The binder covered a surface near the C-terminal end of a phosphoserine phosphatase from Cyanobacteriota. This surface comprises a helix bearing charged side chains and tyrosines, a proline-containing loop that follows it, and a neighboring hydrophobic patch.

Target sequence: MKRIIFCDFDGTITVSETFVAVLKRFAPQLSAQLIPEMYARRLTLRAGVRQILESIPSACYPEILEFTRKEPIRPGFTELLDFLEVKKVPLVVVSGGLRGMVEVVLGELVPRIHAIHAVDVDTKGEYLHPNSEFEGGTELVAKVEVMEKYPADEKIVIGDSLTDLNIALATPIVFARDRLAYYLEENQKPYIPWQDFLDVRDYLAQLWNSV

The starting design was a helical minibinder of 94 residues: SEIERLEKEIKYLSKELKRYRKQKKELVDKVFPDLDPETREEWYAFYIFNPDGSDSDDSDSGEYYYLQRIIYHLRRLYKNLAIAQIQLKIAKKQ

Predicted structure:
Amino acid sequence: MKRIIFCDFDGTITVSETFVAVLKRFAPQLSAQLIPEMYARRLTLRAGVRQILESIPSACYPEILEFTRKEPIRPGFTELLDFLEVKKVPLVVVSGGLRGMVEVVLGELVPRIHAIHAVDVDTKGEYLHPNSEFEGGTELVAKVEVMEKYPADEKIVIGDSLTDLNIALATPIVFARDRLAYYLEENQKPYIPWQDFLDVRDYLAQLWNSV
Amino acid sequence: SEIERLEKEIKYLSKELKRYRKQKKELVDKVFPDLDPETREEWYAFYIFNPDGSDSDDSDSGEYYYLQRIIYHLRRLYKNLAIAQIQLKIAKKQ
């Protein structure tokens, strides 16, 4: 059986919503204006995030990376990776945040991640210019489109927020916390609640040995 | 058979989930009668992860405590249903 995991980054691997913190720190006025509109769904994430990022000088990019470098990783993530390597199950990180942020937080764990799909930034101009291979619809990274590029017999989603809803609804096995759990309940979608990645590892160990 | 056991369990869990979802909806409508839908959504999400409701104005009401208990039970039903559905899919592939 070929298995693959799609794991959100912000608020899932990181304890906090790191990308939102970056937007507020480096574009405070525009973030204060646009973030509430995105939460209210009057402005798409694609349009709002792009507009905020494009207001940030390219010279700030190294400072953005240093701001995020010490963000704590949720307990049990390395233990989950250890388990997945034994089971030969790849883990793909799918983030609506910046690739550089994902990479500096993960650090030496990056080679253990099968793939990272996130927003790339071009810093050659005066301002940041975001781009993404999987930009589509209302999102800078359309997570369902990322998932469709990875054929597998069993696909698993781990997430925490509204940005995970579409991929979670499309996936039979979902680990959900925070607002994602609420949205899945409203959609009558069964899910597995989790506190940290030790819970995820222990549940998958039980599930994959229950046959 | 294991498939038959799991199918019966899923049917039972689905029936219980439907019953408790109805109770939850009735109580949410009673507890939050005048809140706009977006604010109601935000408060409900808060109670899923903060069941003691220590920051809520309604934290002392019996209806609020009863809502928290229903939400806890619903969460366990969703988990058990997810597990049973996954196990059934695996058993059918054997």

None of these binders was made or tested, so all structures and effects on binding are computed predictions. Each step introduced one or two mutations into the parent sequence, meaning the best design up to that point. At the outset, the binder's first and second helices lay against the target's charged helix, while its third ran along the loop and the hydrophobic patch.

Step 1, E41A in the binder's second helix, was predicted to improve binding. The glutamate had formed a salt bridge with target R41 and rested against target Y182 and Y183. Alanine stayed against these tyrosines and also met target R179. Nearby, binder E38 gained a salt bridge to target R179, a hydrogen bond to Y183 and contact with Y39. A small side chain may have let the helix settle where E38 could provide the polar interactions. E41A was carried forward.

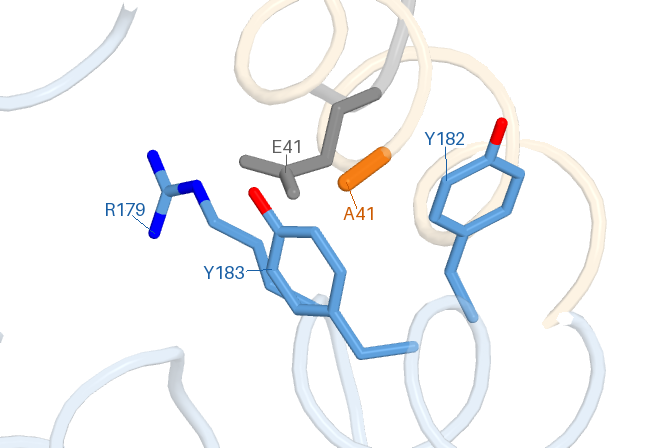
Binder E41A beside target R179, Y182 and Y183, with the old binder laid onto the new pose, the old side chain gray, the new one orange and target residues blue. The close-ups each come from a single predicted structure, whose polar contacts are dashed; the description keeps to bonds found in a majority of the models.

In step 2, R75Y in the third helix ranked lower than the parent sequence. The arginine had only grazed target E185, Y191 and P193. Tyrosine settled against P193, and binder Y78 gained contact with target Q188. These added contacts did not explain the lower rank, and the mutation was dropped.

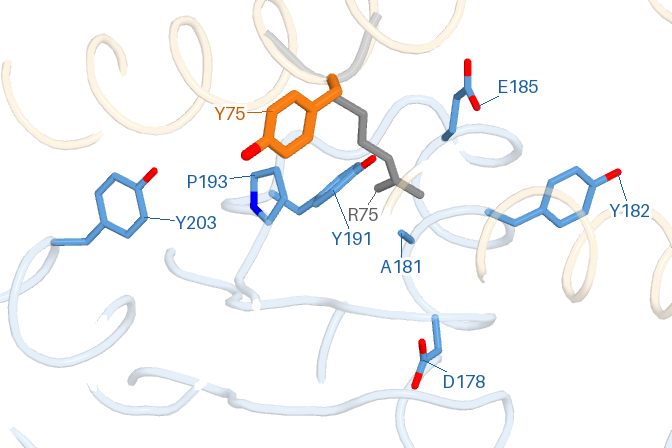
Binder R75Y with target residues including E185, Y191 and P193.

Step 3 placed K24T in the first helix, and the calculation disfavored it. The lysine had formed salt bridges with target E185 and E186, whereas threonine made no lasting contact. Short and uncharged, it probably could neither reach nor complement these acidic side chains. K24 was retained.

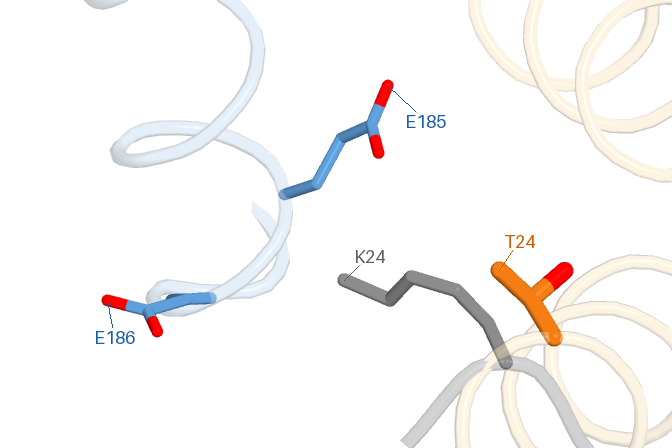
Binder K24T with target E185 and E186.

Y78L, in the third helix, was predicted to impair binding in step 4. The tyrosine had lain against target E185, K189 and Y191 and donated a hydrogen bond to the E185 backbone. Leucine lost that bond and the K189 contact, and binder A82 lost touch with target Y191. New contacts from binder D36 to target A40 and binder L74 to target E185 did not compensate, suggesting that a broad ring suited this stretch better than a branched aliphatic group. The parent sequence was unchanged.

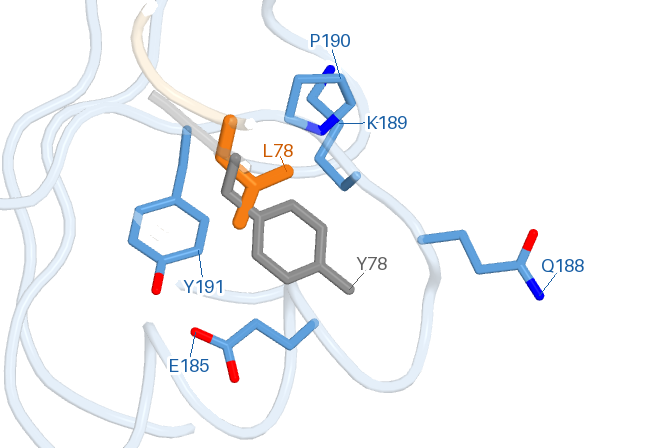
Binder Y78L with target E185 and the loop from Q188 to Y191.

Step 5 combined the reversion A41E with Q85F in the third helix, and the pair ranked lower. The restored glutamate formed a salt bridge with target R179 and a hydrogen bond with Y183, while binder E38 lost its own bond to that tyrosine. Phenylalanine leaned on target P190, which glutamine had only brushed. Competition between the binder's glutamates would agree with step 1, but the effects of the mutations were not separated. Neither was kept.

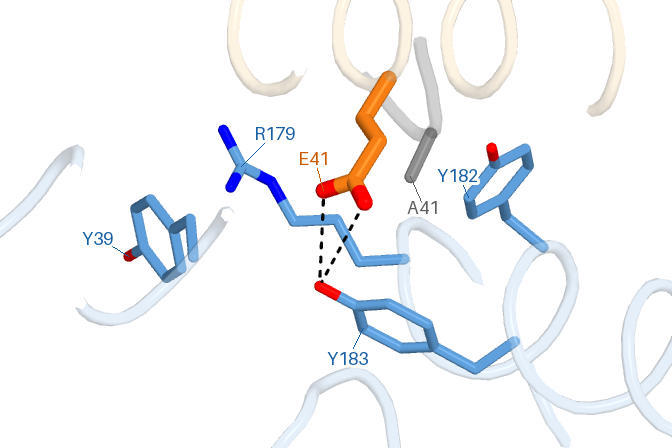
Binder A41E among target Y39, R179, Y182 and Y183.

In step 6, L81Y in the third helix was predicted to be tolerated, ranking about level with the parent sequence. Either side chain rested on target P190. Binder Y78 gained contact with that proline but lost its hydrogen bond to the target E185 backbone, so small gains and losses may have canceled. L81 stayed.

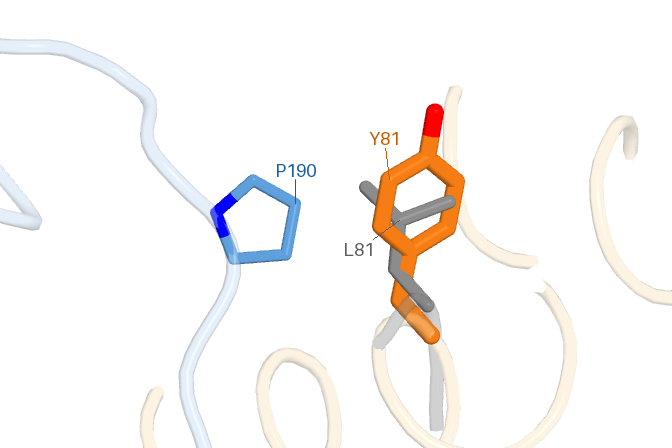
Binder L81Y next to target P190.

Step 7, R21K in the first helix, was disfavored by the calculation. Arginine had lain against target Q188; lysine hydrogen-bonded to it instead, and binder Y78 picked up contact with target P190. Since the charge was conserved, the reach or flat shape of arginine's guanidinium group may have mattered more than the new bond. R21 was retained.

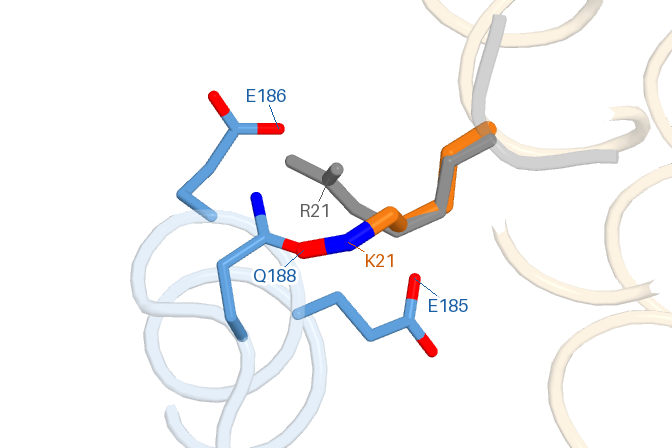
Binder R21K with target E185, E186 and Q188.

Step 8 introduced K24D, which was predicted to be severely damaging. The binder could no longer be placed reliably on the target, so its new contacts were unknown. Aspartate put a negative charge where lysine had paired with target E185 and E186. Repulsion on top of the lost attraction would explain why the penalty was larger than for neutral threonine. The mutation was discarded.

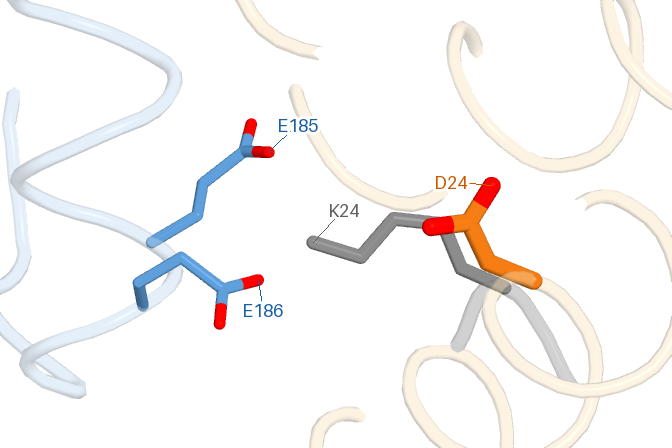
Binder K24D shown with target E185 and E186.

In step 9, R21K together with Y44R in the second helix ranked far lower. In the parent sequence, binder R21 touched target Q188, while binder Y44 lay against target Y182 and E185 and hydrogen-bonded to the latter. The variant yielded no trustworthy binding geometry. R21K alone had carried a smaller penalty, which suggested that replacing the aromatic ring with a flexible cation added to the harm, by itself or in combination. Both mutations were dropped.

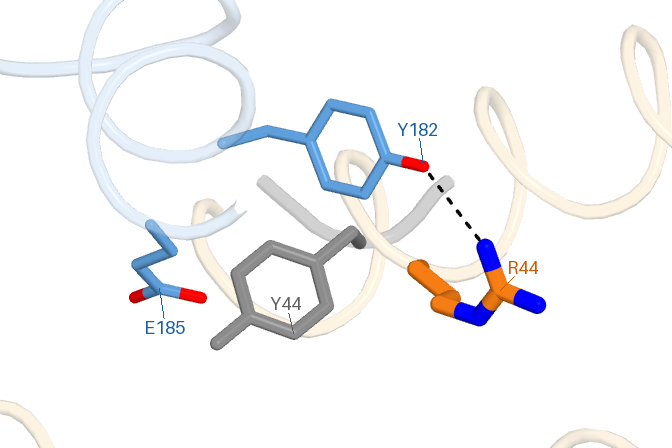
Binder Y44R shown with target Y182 and E185.

Step 10, F49N in the second helix, was favored by the calculation. Phenylalanine had sat against target R177, D178 and Q195, a polar setting for a hydrophobic ring. Asparagine formed a hydrogen bond with D178. Its amide probably suited this edge of the site because it offered the carboxylate a partner where the ring had merely covered it. F49N joined E41A in the parent sequence.

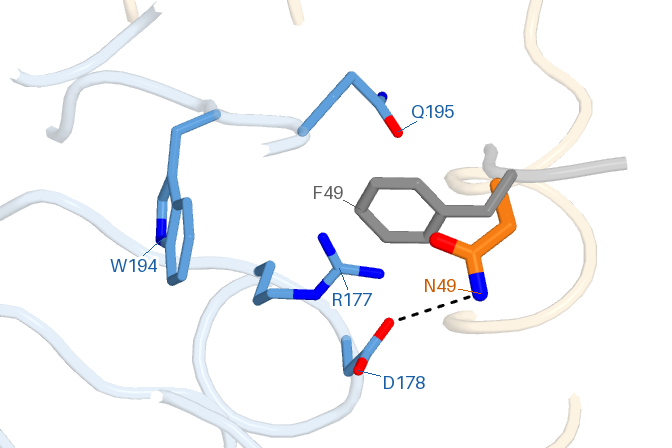
Binder F49N with target R177, D178, W194 and Q195.

Step 11 paired Y44F with K79R in the third helix and was predicted to impair binding. Phenylalanine preserved the contacts with target Y182 and E185 and added A181, but without a hydroxyl it could not hydrogen-bond to E185. Arginine reproduced the lysine's contacts with target Y191, P193 and Y203. The missing hydroxyl was the more visible cause, although this step alone could not establish that. Neither mutation was adopted.

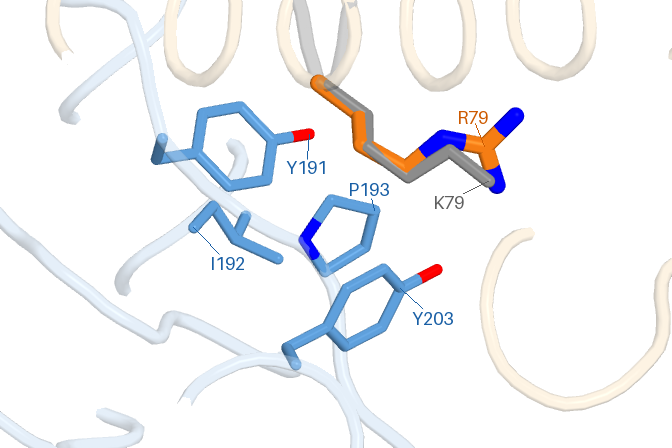
Binder K79R with target Y191, I192, P193 and Y203.

With L81I in step 12, the rank was essentially unchanged. Isoleucine met target P190 as leucine and tyrosine had, so this contact appeared to need some nonpolar surface without demanding a particular shape. The parent sequence kept its leucine.

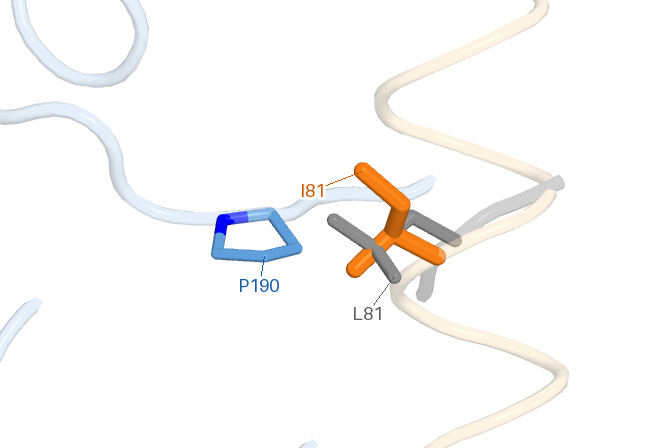
Binder L81I beside target P190.

The calculation disfavored step 13, which combined N49A with A82S in the third helix. Alanine at binder position 49 gave up the hydrogen bond to target D178 and found no stable replacement. At position 82, serine exchanged alanine's close fit against target P190 and Y191 for a hydrogen bond to the Y191 backbone, while binder Y78 gained contact with P190. Either the lost bond or the cost of burying a hydroxyl could have been responsible. Both mutations were set aside.

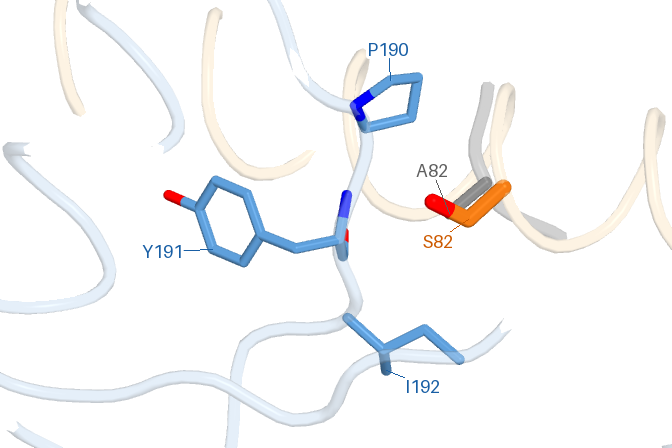
Binder A82S with target P190, Y191 and I192.

In step 14, A41W and Q94W, the latter at the binder's C-terminus, together ranked lower. Tryptophan 41 touched target D178, R179 and Y182 but no longer Y183. Binder E42 lost its salt bridge and packing with target R179, and binder A45 lost contact with target D178. Tryptophan 94 reached target M1, whereas glutamine had skimmed V211. The losses around position 41 suggested crowding by the large ring, though an effect of the terminal mutation was not excluded. Neither was kept.

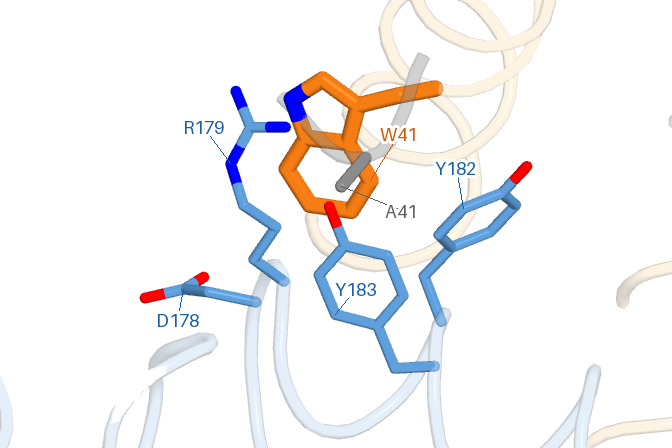
Binder A41W among target D178, R179, Y182 and Y183.

Step 15 tested K79R alone, and it was predicted to be tolerated, with no clear gain or loss. Both side chains lay against target P193 and Y203, and the hydrogen bond to target Y191 persisted, as expected for a bond between backbones. This pointed to Y44F, and probably its missing hydroxyl, as the source of the penalty in step 11. K79 remained in the parent sequence.

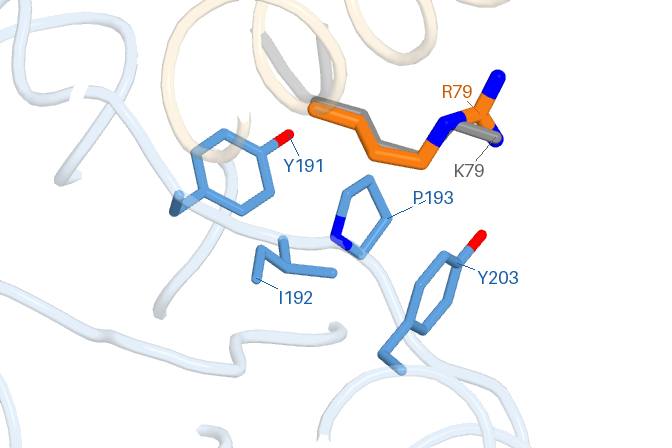
Binder K79R beside target Y191, I192, P193 and Y203.

Step 16 brought R75K and Y78W into the third helix, a combination predicted to be advantageous. Lysine touched target P193 as arginine had. Tryptophan gave up the hydrogen bond to the target E185 backbone but spread over Q188 and P190 in addition to E185, K189 and Y191. Taken with the leucine result, this suggested that aromatic coverage of the loop mattered more than that bond, although neither mutation was tested alone. Both were carried forward.

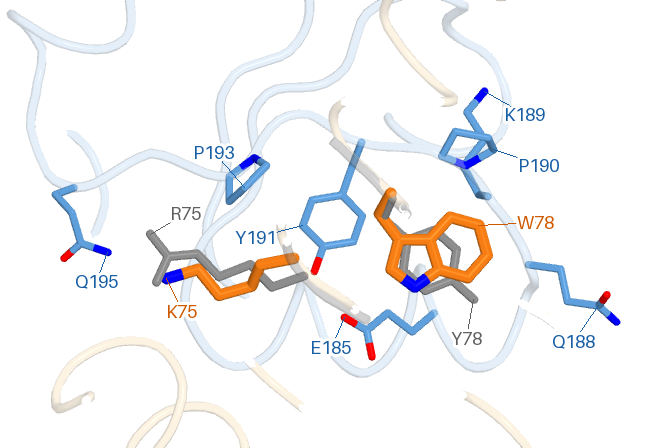
Binder Y78W and R75K with target residues including E185, Q188, K189, P190, Y191 and P193.

In step 17, I48Y in the second helix and D55E in a binder loop together ranked higher. Isoleucine had made only marginal contact with target D178, A181, Y191 and Q195. Tyrosine fitted against A181 and Y191 and hydrogen-bonded to the latter. Binder A45 gained contact with target R179, while binder E42 lost its salt bridge to it. Neither residue at binder position 55 engaged the target consistently, so the tyrosine filling a gap was the likelier explanation, though it was not isolated. Both mutations were kept.

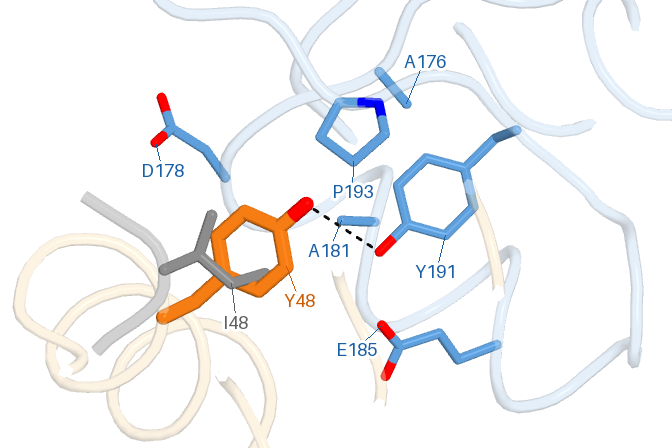
Binder I48Y with target residues including D178, A181, E185 and Y191.

The best design overall carried E41A, I48Y, F49N, D55E, R75K and Y78W. It ranked far higher than the starting design, and its interface was predicted with confidence.

Final sequence: SEIERLEKEIKYLSKELKRYRKQKKELVDKVFPDLDPETRAEWYAFYYNNPDGSESDDSDSGEYYYLQRIIYHLKRLWKNLAIAQIQLKIAKKQ

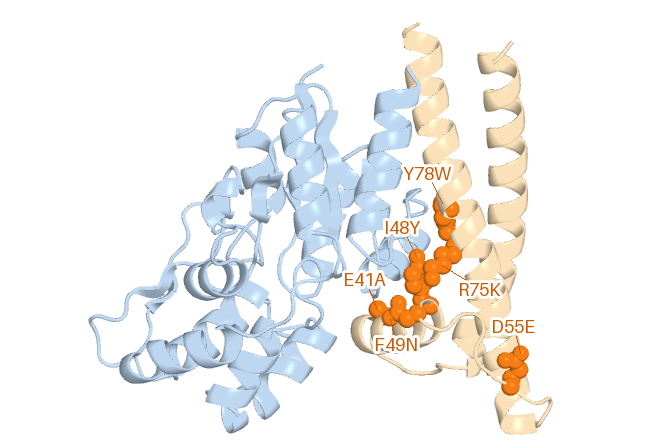
The final complex, with the target pale blue, the binder pale orange and side chains that differ from the start as orange spheres.

Along the target's charged helix, the predictions favored a long, positive side chain at binder position 24, facing target E185 and E186, and arginine over lysine at position 21, beside target Q188. In the binder's second helix they favored a small residue at 41, with neighboring E38 engaging target R179 and Y183, and a polar amide at 49 for target D178. The best design also had tyrosines at 44 and 48, each combining packing with a hydrogen bond, to target E185 and Y191 respectively.

Over the target's loop, the predictions favored a large aromatic residue at binder position 78. Binder A82 sat against target P190 and Y191, and binder I86, which was never varied, covered target I173 and L207. Binder position 79 accepted lysine or arginine, and 81 accepted leucine, isoleucine or tyrosine. The calculation weighed most heavily against an acid at 24 and against Y44R combined with R21K. It also disfavored threonine at 24, glutamate at 41, phenylalanine at 49, tyrosine at 75 and leucine at 78, while paired mutations gave less direct grounds for avoiding bulk at 41, serine at 82 and loss of the hydrogen-bonding groups at 44 and 49.